# A nanobody against a TNase-like protein from Nostocales

Target, a TNase-like domain-containing protein from Nostocales (possibly a single domain of it): MPLSEDWTVASVADGDTITVKRDGETKKIRFCGIDAVEKQQKLGPQAKTYLQSLIDKGDGTVMVIPIEQDKYGRTVAEVFVKPRPGTPGYRSEEEIFLNGDMVRAGFARHYTRYSNNCPNKVVIEQSEQMAIASKAGVWNDPNAVPPWEFRKQKR

Starting nanobody: QVQLVETGGGLVQAGGSLRLSCATSGFDILLYRVGWYRQAPGKERELVASIYLSGRLSYADSVKGRFTISRDNAKNTISLEMNSLKPDDTAVYYCNIRSPYKPGLDNWGQGTQVTVSS

Folding the sequences together gives this model.
Amino acid sequence: MPLSEDWTVASVADGDTITVKRDGETKKIRFCGIDAVEKQQKLGPQAKTYLQSLIDKGDGTVMVIPIEQDKYGRTVAEVFVKPRPGTPGYRSEEEIFLNGDMVRAGFARHYTRYSNNCPNKVVIEQSEQMAIASKAGVWNDPNAVPPWEFRKQKR
Amino acid sequence: QVQLVETGGGLVQAGGSLRLSCATSGFDILLYRVGWYRQAPGKERELVASIYLSGRLSYADSVKGRFTISRDNAKNTISLEMNSLKPDDTAVYYCNIRSPYKPGLDNWGQGTQVTVSS
């Protein structure tokens, strides 16, 4: 398992895409194995806000494990936050797996077509089962459409 | 129901080795941090080693270089390989699993005694 690298988040584009910076270098990160609701979907703004709130728990610092580069120049990665000591609901030595937590909260779905290379694919899948069982986010909306279907409808 | 069972403790002479195992069962969800703690008589329970989903490992300074934590997802086990044991390593060793998604879900095993004689 390669070591994670610490980066500062420069911006949150949506529920599965961020821009990070370190020492003058900038990277666009695509979260491995998940597909967040689109900005134009019902929960789009909430997905972005929720991801920002997770990042804020670590004062904007994320740990990135790069998996591969996609054809758009984005780094496909698993992304983690170490919450500051004293953060409610977390111990000081815990890590938040952002890919999994976006799915657990119901703001993203497990993207099975593209998750084979994600080291924590099983955790992503289990996070989705938790979200379904608790009716979190999209799972509380019988009319919710997966992002990949939503994109097809817009064509 | 979550269950954690520690095994592998015992009596060993200083300089010896032991391998502790923690069998886990009853999870629908993989937990996001696993760790080994120990508690010596009259002392507080202390964190010995942790392994995270990120693959990051953390060790207490007192065991660094001598202890190795590992995880076998196929067997649902967490192990602590302890080498160059010292009398100060004598304690009850506990495994612990914590999920950051379910605050209050904090699972401990019964513990296994490790005694290191001089």
């Amino acid at each position: 398992m390669p070591l994670s690298e610490d980066w500062t988040v420069a911006s949150v584009a949506d529920g599965d895409t961020i821009t990070v910076k370190r020492d003058g270098e900038t990277k666009k990160i695509r979260f491995c194995g998940i597909d967040a609701v689109e900005k134009q979907q019902k929960l789009g703004p909430q997905a972005k806000t929720y991801l920002q709130s997770l990042i804020d728990k670590g004062d904007g610092t994320v740990m990135v494990i790069p998996i591969e580069q996609d054809k758009y120049g984005r780094t496909v990665a698993e992304v983690f936050v170490k919450p500051r000591p004293g953060t409610p609901g977390y111990r000081s030595e815990e890590e938040i797996f952002l890919n999994g937590d976006m799915v657990r909260a119901g703001f993203a779905r497990h993207y099975t077509r593209y998750s084979n290379n994600c080291p924590n694919k099983v955790v992503i899948e289990q996070s989705e089962q938790m979200a379904i069982a608790s009716k979190a986010g999209v799972w509380n909306d019988p009319n919710a459409v997966p992002p990949w279907e939503f994109r097809k409808q817009k064509r | 129901q979550v269950q954690l069972v520690e095994t592998g403790g015992g009596l060993v002479q200083a300089g010896g080795s032991l391998r502790l195992s923690c069998a886990t069962s009853g999870f629908d969800i993989l937990l996001y941090r696993v760790g080994w703690y120990r508690q010596a008589p009259g002392k507080e329970r202390e964190l010995v080693a942790s392994i995270y989903l990120s693959g990051r490992l953390s060790y207490a300074d007192s065991v660094k270089g001598r202890f190795t934590i590992s995880r076998d997802n196929a067997k649902n086990t967490i192990s602590l390989e302890m080498n160059s044991l010292k009398p100060d390593d004598t304690a009850v060793y506990y495994c612990n699993i914590r999920s950051p998604y379910k605050p209050g879900l904090d699972n401990w095993g019964q513990g296994t005694q490790v005694t290191v004689s001089s």

Numbering is sequential along each chain rather than by an antibody scheme, and residues are the binder's unless marked as the target's. All structures and effects on binding came from computation, not experiment.

The site on the target combined a charged loop (Gly89, Arg91 and Glu93 to Glu95), a largely hydrophobic patch (Phe80, Phe97, Asn120, Val122 and Val123) and a helical surface (Gly100, Asp101, Arg104, Gln126, Ser127 and Met130). Each mutant was made from the template, the best design up to that point.

## CDR2 and the target's glutamates

Versus the starting template, the mutant with tyrosine 52 to leucine and serine 54 to valine was probably the weaker binder. Tyr52 had lain along target Glu93 to Glu95 and hydrogen-bonded to the Glu93 backbone, whereas leucine reached only Glu93. Val54 added packing on target Phe97 and Asn120 but could not keep serine's hydrogen bond to target Glu95. Neighboring Leu53 also lost contacts, so the new packing may have been a poor trade.

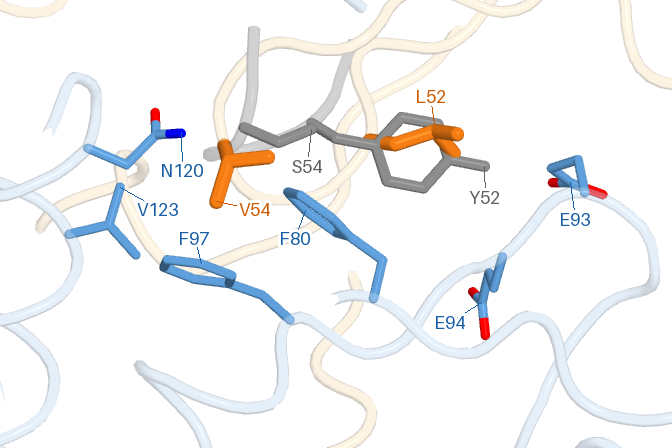
Tyrosine 52 to leucine and serine 54 to valine near target Phe80, Glu93 and Phe97, with old side chains gray, new ones orange and target residues blue. The close-ups each come from a single predicted structure, whose polar contacts are dashed; the text goes by what most predictions agree on, which may be fewer bonds.

With tyrosine 52 to phenylalanine and serine 58 to tyrosine included, the nanobody was predicted to outbind the template. Phe52 gave up the hydrogen bond but still covered target Glu93 to Glu95. Ser58 had made no steady contact, while Tyr58 packed on target Glu93. Rings can rest against the nonpolar stems of glutamates, which may explain the gain. Both mutations entered the template.

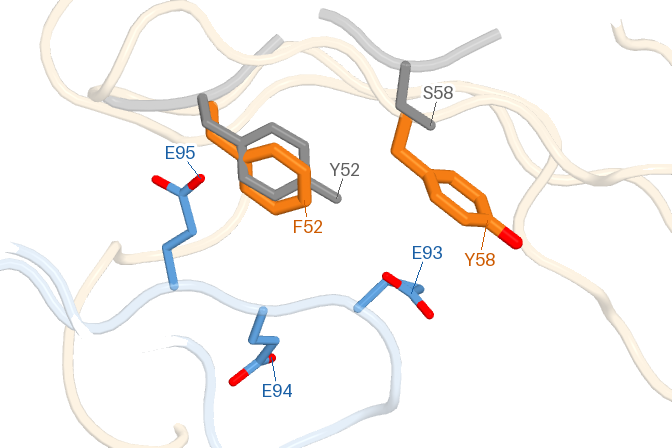
Tyrosine 52 to phenylalanine and serine 58 to tyrosine beside target Glu93, Glu94 and Glu95.

## The target's helices and Arg91

Tyrosine 101 to leucine with aspartate 106 to asparagine, both in CDR3, made the nanobody bind worse in the prediction. Tyr101 had packed on target Gly100, Asp101 and Arg104 and hydrogen-bonded to Ser127. Leucine lost these interactions and lay along the target helix from Val123 to Met130. Neutral Asn106 could not keep the salt bridge to target Arg91. Either loss could have been responsible.

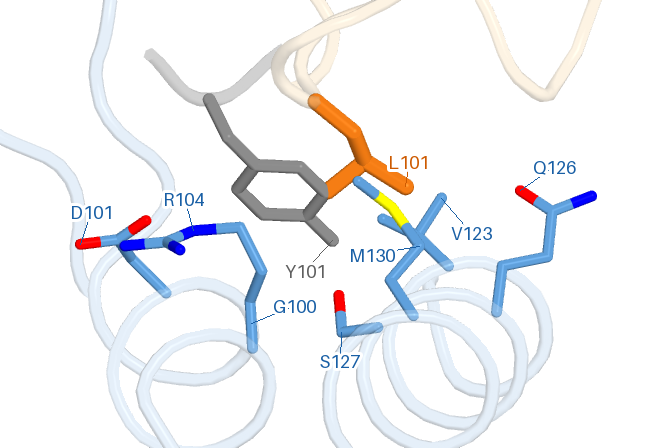
Tyrosine 101 to leucine among target Gly100, Asp101, Arg104, Ser127 and Met130.

Against the template, the mutant with phenylalanine 52 to tyrosine and leucine 53 to asparagine was predicted to be far weaker. Tyr52 regained its hydrogen bond to the target Glu93 backbone. Leu53 had packed on target Phe97 and Val123, but Asn53 packed only on target Asn120. Placing a polar amide at a hydrophobic patch seemed the likelier cost.

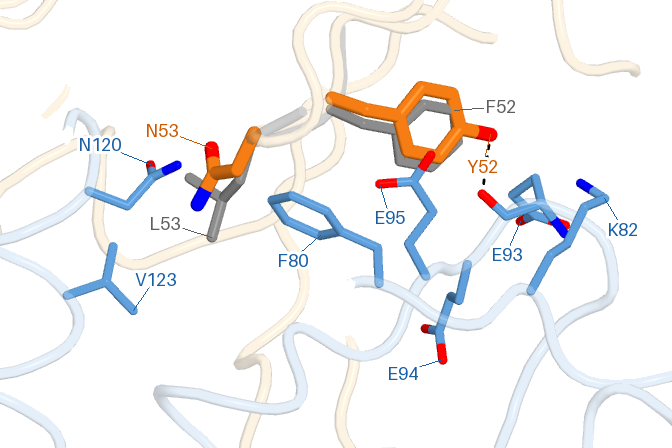
Phenylalanine 52 to tyrosine and leucine 53 to asparagine near target Glu93, Asn120 and Val123.

Carrying leucine 31 to isoleucine and arginine 98 to leucine, the nanobody was expected to fall far short of the template. In CDR1, Leu31 had packed on target Val122 and Val123, whereas isoleucine only grazed Val123. In CDR3, Leu98 lost arginine's salt bridge to target Glu94 and its packing on target Arg91. The whole pose shifted, suggesting that one or both original residues helped seat the nanobody.

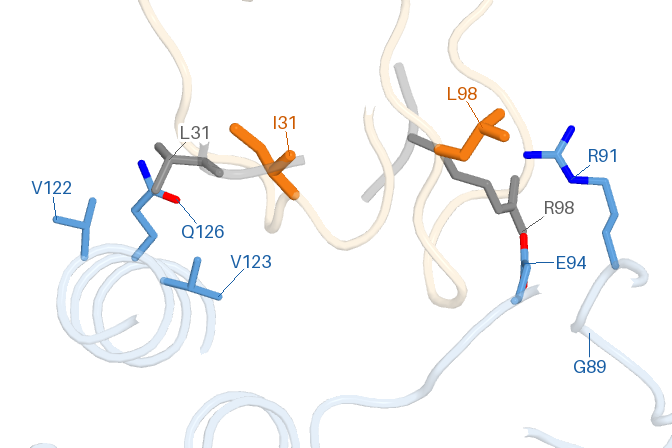
Leucine 31 to isoleucine and arginine 98 to leucine with target Arg91, Glu94, Val122 and Val123.

## The CDR3 tip and the CDR2 flank

Serine 99 to histidine with lysine 102 to isoleucine improved predicted binding. Ser99 had had no steady partner, and histidine brushed target Gln126 and Met130. Lys102 had hovered near target Gly89, Tyr90 and Arg104, while isoleucine lightly touched Met130. Such faint contacts explained little, though removing a positive charge near Arg104 may have helped. Elsewhere, framework Tyr37 gained a hydrogen bond to target Arg91, and Arg56 a salt bridge to target Glu93. Both mutations were kept.

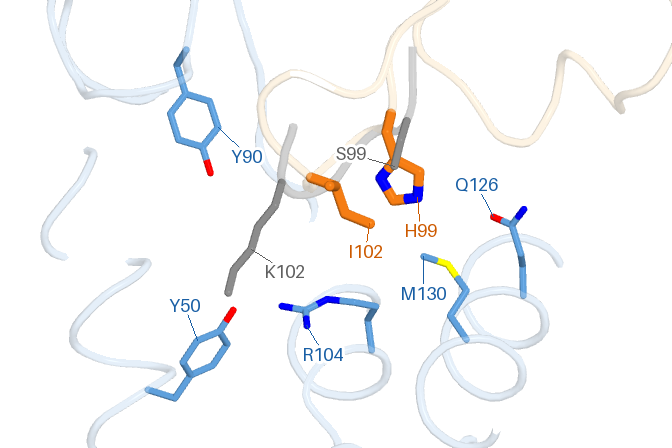
Serine 99 to histidine and lysine 102 to isoleucine near target Arg104, Gln126 and Met130.

Relative to this template, the mutant with tyrosine 58 to asparagine and tyrosine 101 to leucine was probably the weaker binder. Asn58 hardly reached target Glu93, on which the ring had packed. Leu101 again lay along the target's Val123 helix, giving up Phe97, Gly100, Asp101, Arg104 and the Ser127 hydrogen bond. New polar contacts from Arg56 to target Ser4 and Asp6 apparently did not compensate.

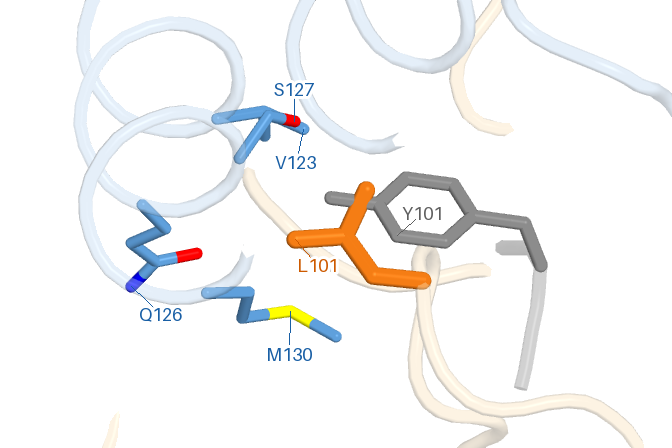
Tyrosine 101 to leucine against target Val123, Gln126, Ser127 and Met130.

With leucine 57 to threonine and tyrosine 58 to asparagine, the nanobody was predicted to underperform the template by a wide margin. Neither residue at position 57 made steady target contact. Asn58 again lost the packing on target Glu93, which also lost its contacts with Leu47 and Arg56. The cluster around this glutamate seemed to have loosened, although an indirect effect of Thr57 on CDR2 remained possible.

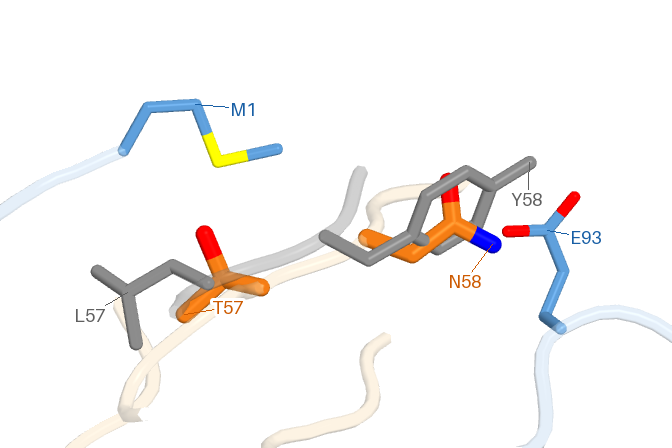
Leucine 57 to threonine and tyrosine 58 to asparagine near target Met1 and Glu93.

## The hydrophobic patch and its surroundings

Leucine 30 to arginine with glycine 104 to aspartate made the nanobody bind better in the model. In CDR1, Leu30 had only skimmed target Val123, whereas Arg30 packed on Val122, as arginine's long stem allows. Gly104 had grazed target Gly89, and Asp104 made no steady contact. New hydrogen bonds joined Asn96 to target Arg91 and Tyr101 to the target Gly100 backbone, so some of the benefit may have been indirect. Both mutations were carried forward.

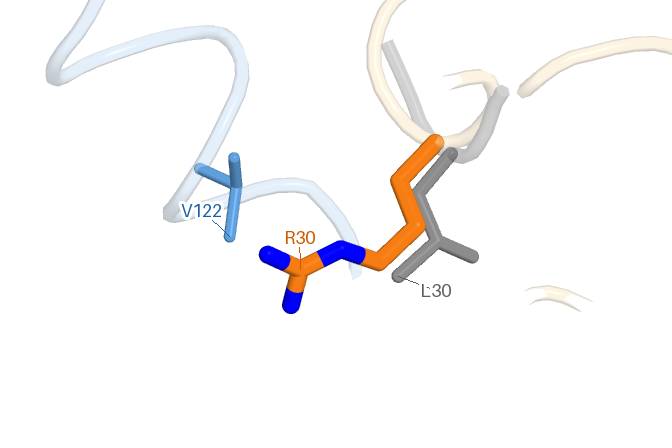
Leucine 30 to arginine beside target Val122.

Versus the updated template, the mutant with leucine 53 to isoleucine and proline 103 to glutamate was probably weaker. Ile53 kept leucine's packing on target Phe80, Phe97, Asn120 and Val123, along with the backbone hydrogen bond to Asn120. Glu103 still packed on target Gly89 but lost Tyr90. The contacts changed little, and losing proline's restraint on CDR3 was one possible explanation.

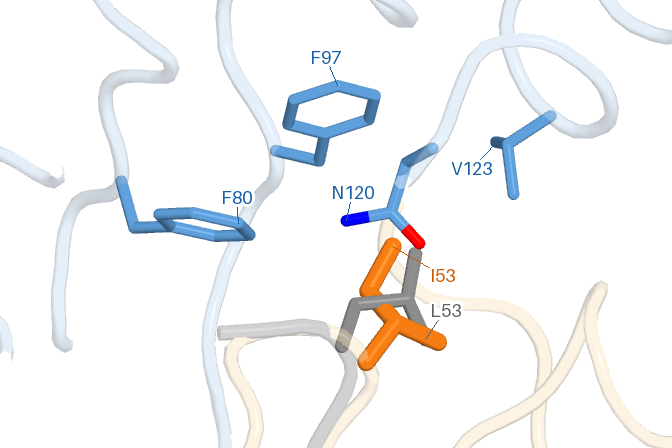
Leucine 53 to isoleucine among target Phe80, Phe97, Asn120 and Val123.

When leucine 57 to threonine and tyrosine 101 to leucine were included, the nanobody was expected to trail the template badly. Position 57 again made no steady contact. Leu101 held target Gly100 and Val123 but lost Phe97, Asp101, Arg104 and tyrosine's hydrogen bonds to Gly100 and Ser127. Arg30 and Leu31 also lost packing, so the disturbance apparently reached CDR1.

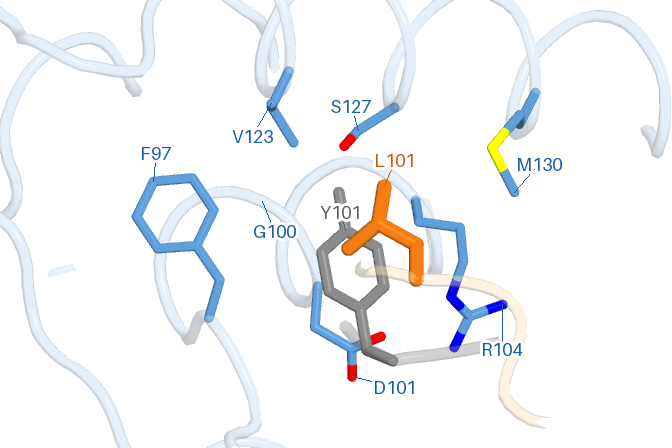
Tyrosine 101 to leucine with target Phe97, Gly100, Asp101, Arg104 and Ser127.

Proline 100 to valine with tyrosine 101 to leucine lowered predicted binding. Pro100 had only brushed the target around Tyr90 and Phe97, while valine packed on target Val123. Leu101 once more settled along that same helix without hydrogen bonds. The added hydrophobic contact seemed unable to replace tyrosine's reach across the site.

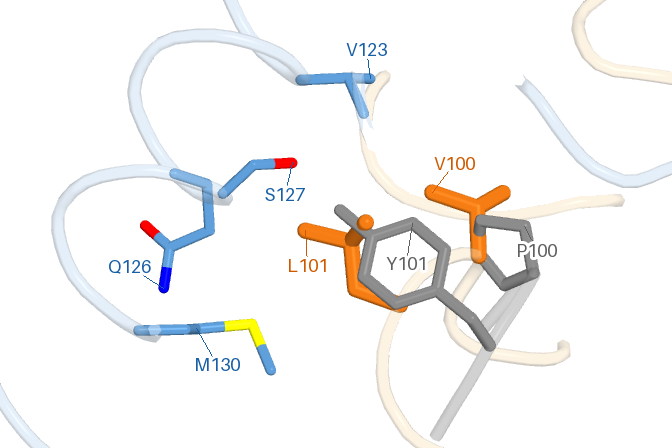
Proline 100 to valine and tyrosine 101 to leucine by target Val123, Gln126, Ser127 and Met130.

Compared with the template, the mutant with leucine 53 to phenylalanine and proline 103 to asparagine was probably a much weaker binder. Phe53 kept the backbone hydrogen bond to target Asn120, but of leucine's packing partners it retained only Val123. Asn103 scarcely met target Gly89, where proline had packed. The ring may have fitted the patch poorly, though the proline's loss could also have contributed.

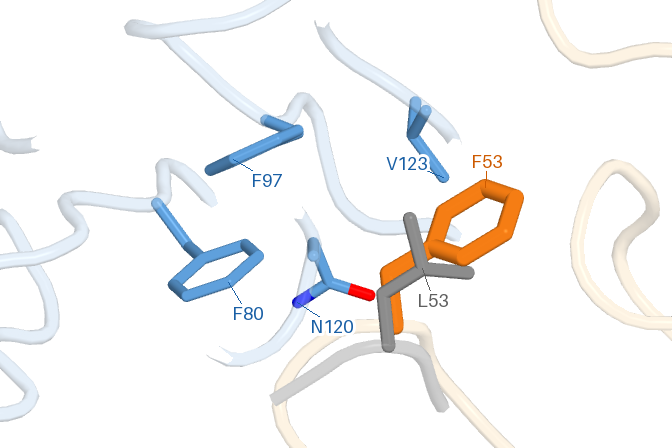
Leucine 53 to phenylalanine near target Phe80, Phe97, Asn120 and Val123.

## Charged and aromatic contacts across CDR2 and CDR3

With leucine 57 to glycine and arginine 98 to methionine, the nanobody was predicted to bind far less well than the template. Gly57, like leucine, had no steady partner, but may have made CDR2 more flexible. Met98 still packed on target Arg91 yet lost the salt bridge to target Glu94 and the hydrogen bond to the target Gly89 backbone. As with leucine here, the missing charged group plausibly outweighed any relief of repulsion from Arg91.

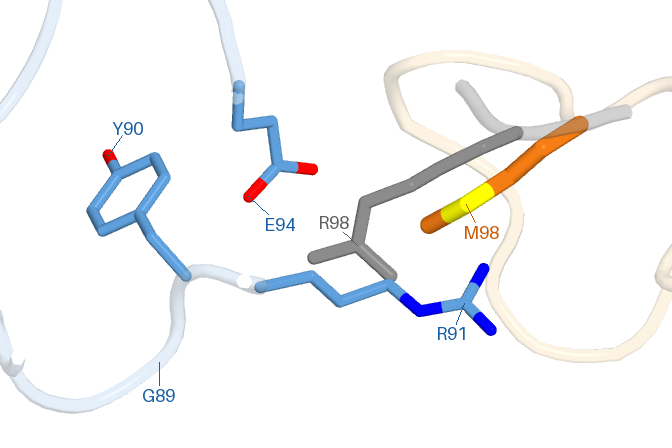
Arginine 98 to methionine with target Gly89, Tyr90, Arg91 and Glu94.

Phenylalanine 52 to tyrosine with tyrosine 101 to tryptophan made computed binding worse. Tyr52 hydrogen-bonded to the target Glu93 backbone but stopped packing on Glu94. Trp101 covered much of tyrosine's footprint and reached target Met130, yet lost Phe97 and the hydrogen bonds to Gly100 and Ser127. This suggested that ring bulk alone was not enough at position 101.

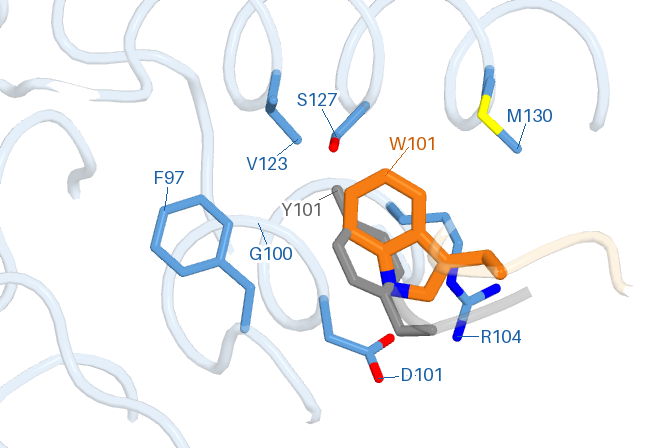
Tyrosine 101 to tryptophan among target Phe97, Gly100, Arg104, Ser127 and Met130.

Against the current template, the pairing of tyrosine 58 to asparagine and tyrosine 101 to leucine was predicted to be far weaker. This time Asn58 hydrogen-bonded to target Glu93 in place of the ring's packing. Leu101 packed on target Arg104, Ser127 and Met130 but lacked tyrosine's hydrogen bonds. Asparagine's new bond apparently could not offset the loss of both rings.

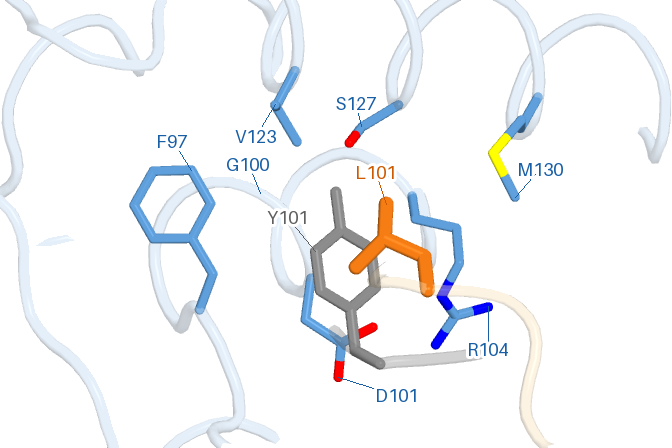
Tyrosine 101 to leucine near target Gly100, Arg104, Ser127 and Met130.

Once aspartate 28 to serine and phenylalanine 52 to methionine were included, the nanobody was expected to underperform the template severely. Ser28 lost aspartate's slight contact with target Val122. Met52 packed on target Glu93 and Glu95 but not Glu94. The pose shifted, and Arg30 and Leu31 lost packing on the target helix. A flexible chain may have braced the glutamate loop less well than a ring, though Ser28 could also have unsettled CDR1.

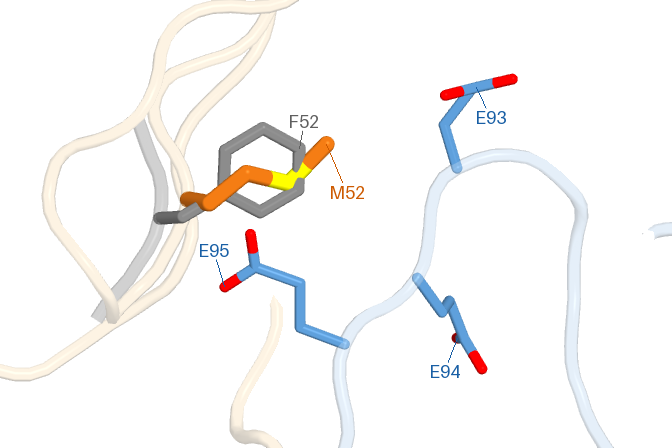
Phenylalanine 52 to methionine beside target Glu93, Glu94 and Glu95.

Leucine 105 to methionine with aspartate 106 to asparagine sharply reduced predicted binding. Leu105 had grazed target Met130 and Asp106 had formed a salt bridge with target Arg91, but neither replacement made steady contact. Tyr37 also lost its hydrogen bond to that arginine. Both mutants containing Asn106 had fared worse, consistent with a need for negative charge here.

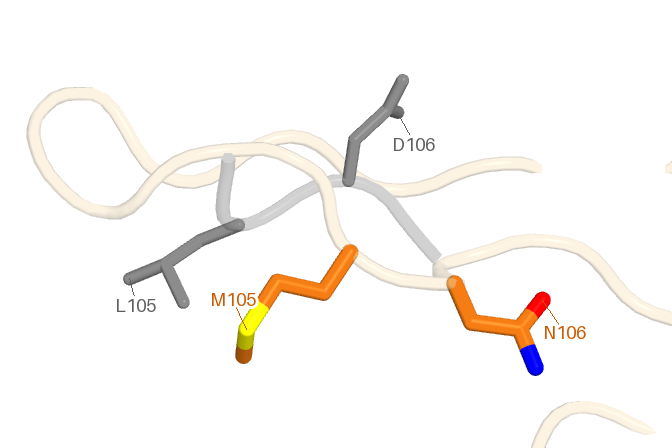
Leucine 105 to methionine and aspartate 106 to asparagine, with no target residue close enough to be drawn.

## The complete interface

The best design combined Arg30, Phe52, Tyr58, His99, Ile102 and Asp104. It was predicted to bind far better than the starting nanobody, with a confidently modelled interface.

Final nanobody: QVQLVETGGGLVQAGGSLRLSCATSGFDIRLYRVGWYRQAPGKERELVASIFLSGRLYYADSVKGRFTISRDNAKNTISLEMNSLKPDDTAVYYCNIRHPYIPDLDNWGQGTQVTVSS

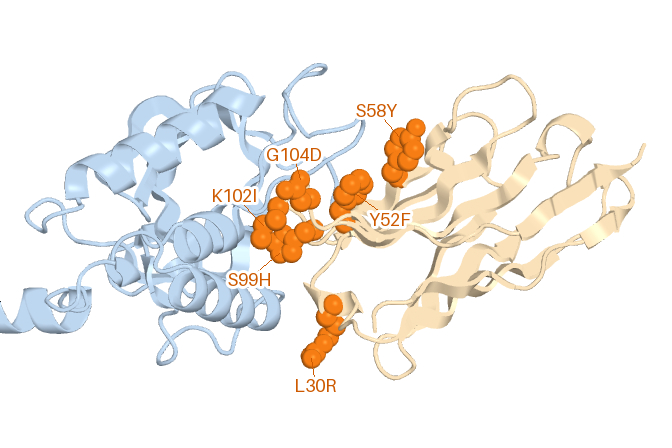
The whole final complex, with the target pale blue, the binder pale orange and side chains that differ from the start as orange spheres.

Because mutations came in pairs, preferences at single positions remained inferences. At the target's glutamate loop, the predictions favored the rings of Phe52 and Tyr58, supported by hydrogen bonding from Ser54 and salt bridges from Arg56. They also favored complementary charges: Arg98 for target Glu94, and Asp106 for target Arg91, which Tyr37 and Asn96 helped hold.

On the hydrophobic patch they favored leucine at 53, with Leu31 and Arg30 against the adjoining helix. Across the target's helices they favored tyrosine at 101, which offered both a broad ring and a hydrogen-bonding hydroxyl, alongside hydrophobic Ile102 and Pro103.

The changes to avoid, by these predictions, were swapping the rings at 52, 58 or 101 for nonaromatic side chains, putting tryptophan at 101, neutralizing 98 or 106, and placing a polar or bulky residue at 53. Replacing Leu57 or Pro103 also accompanied weaker predicted binding every time.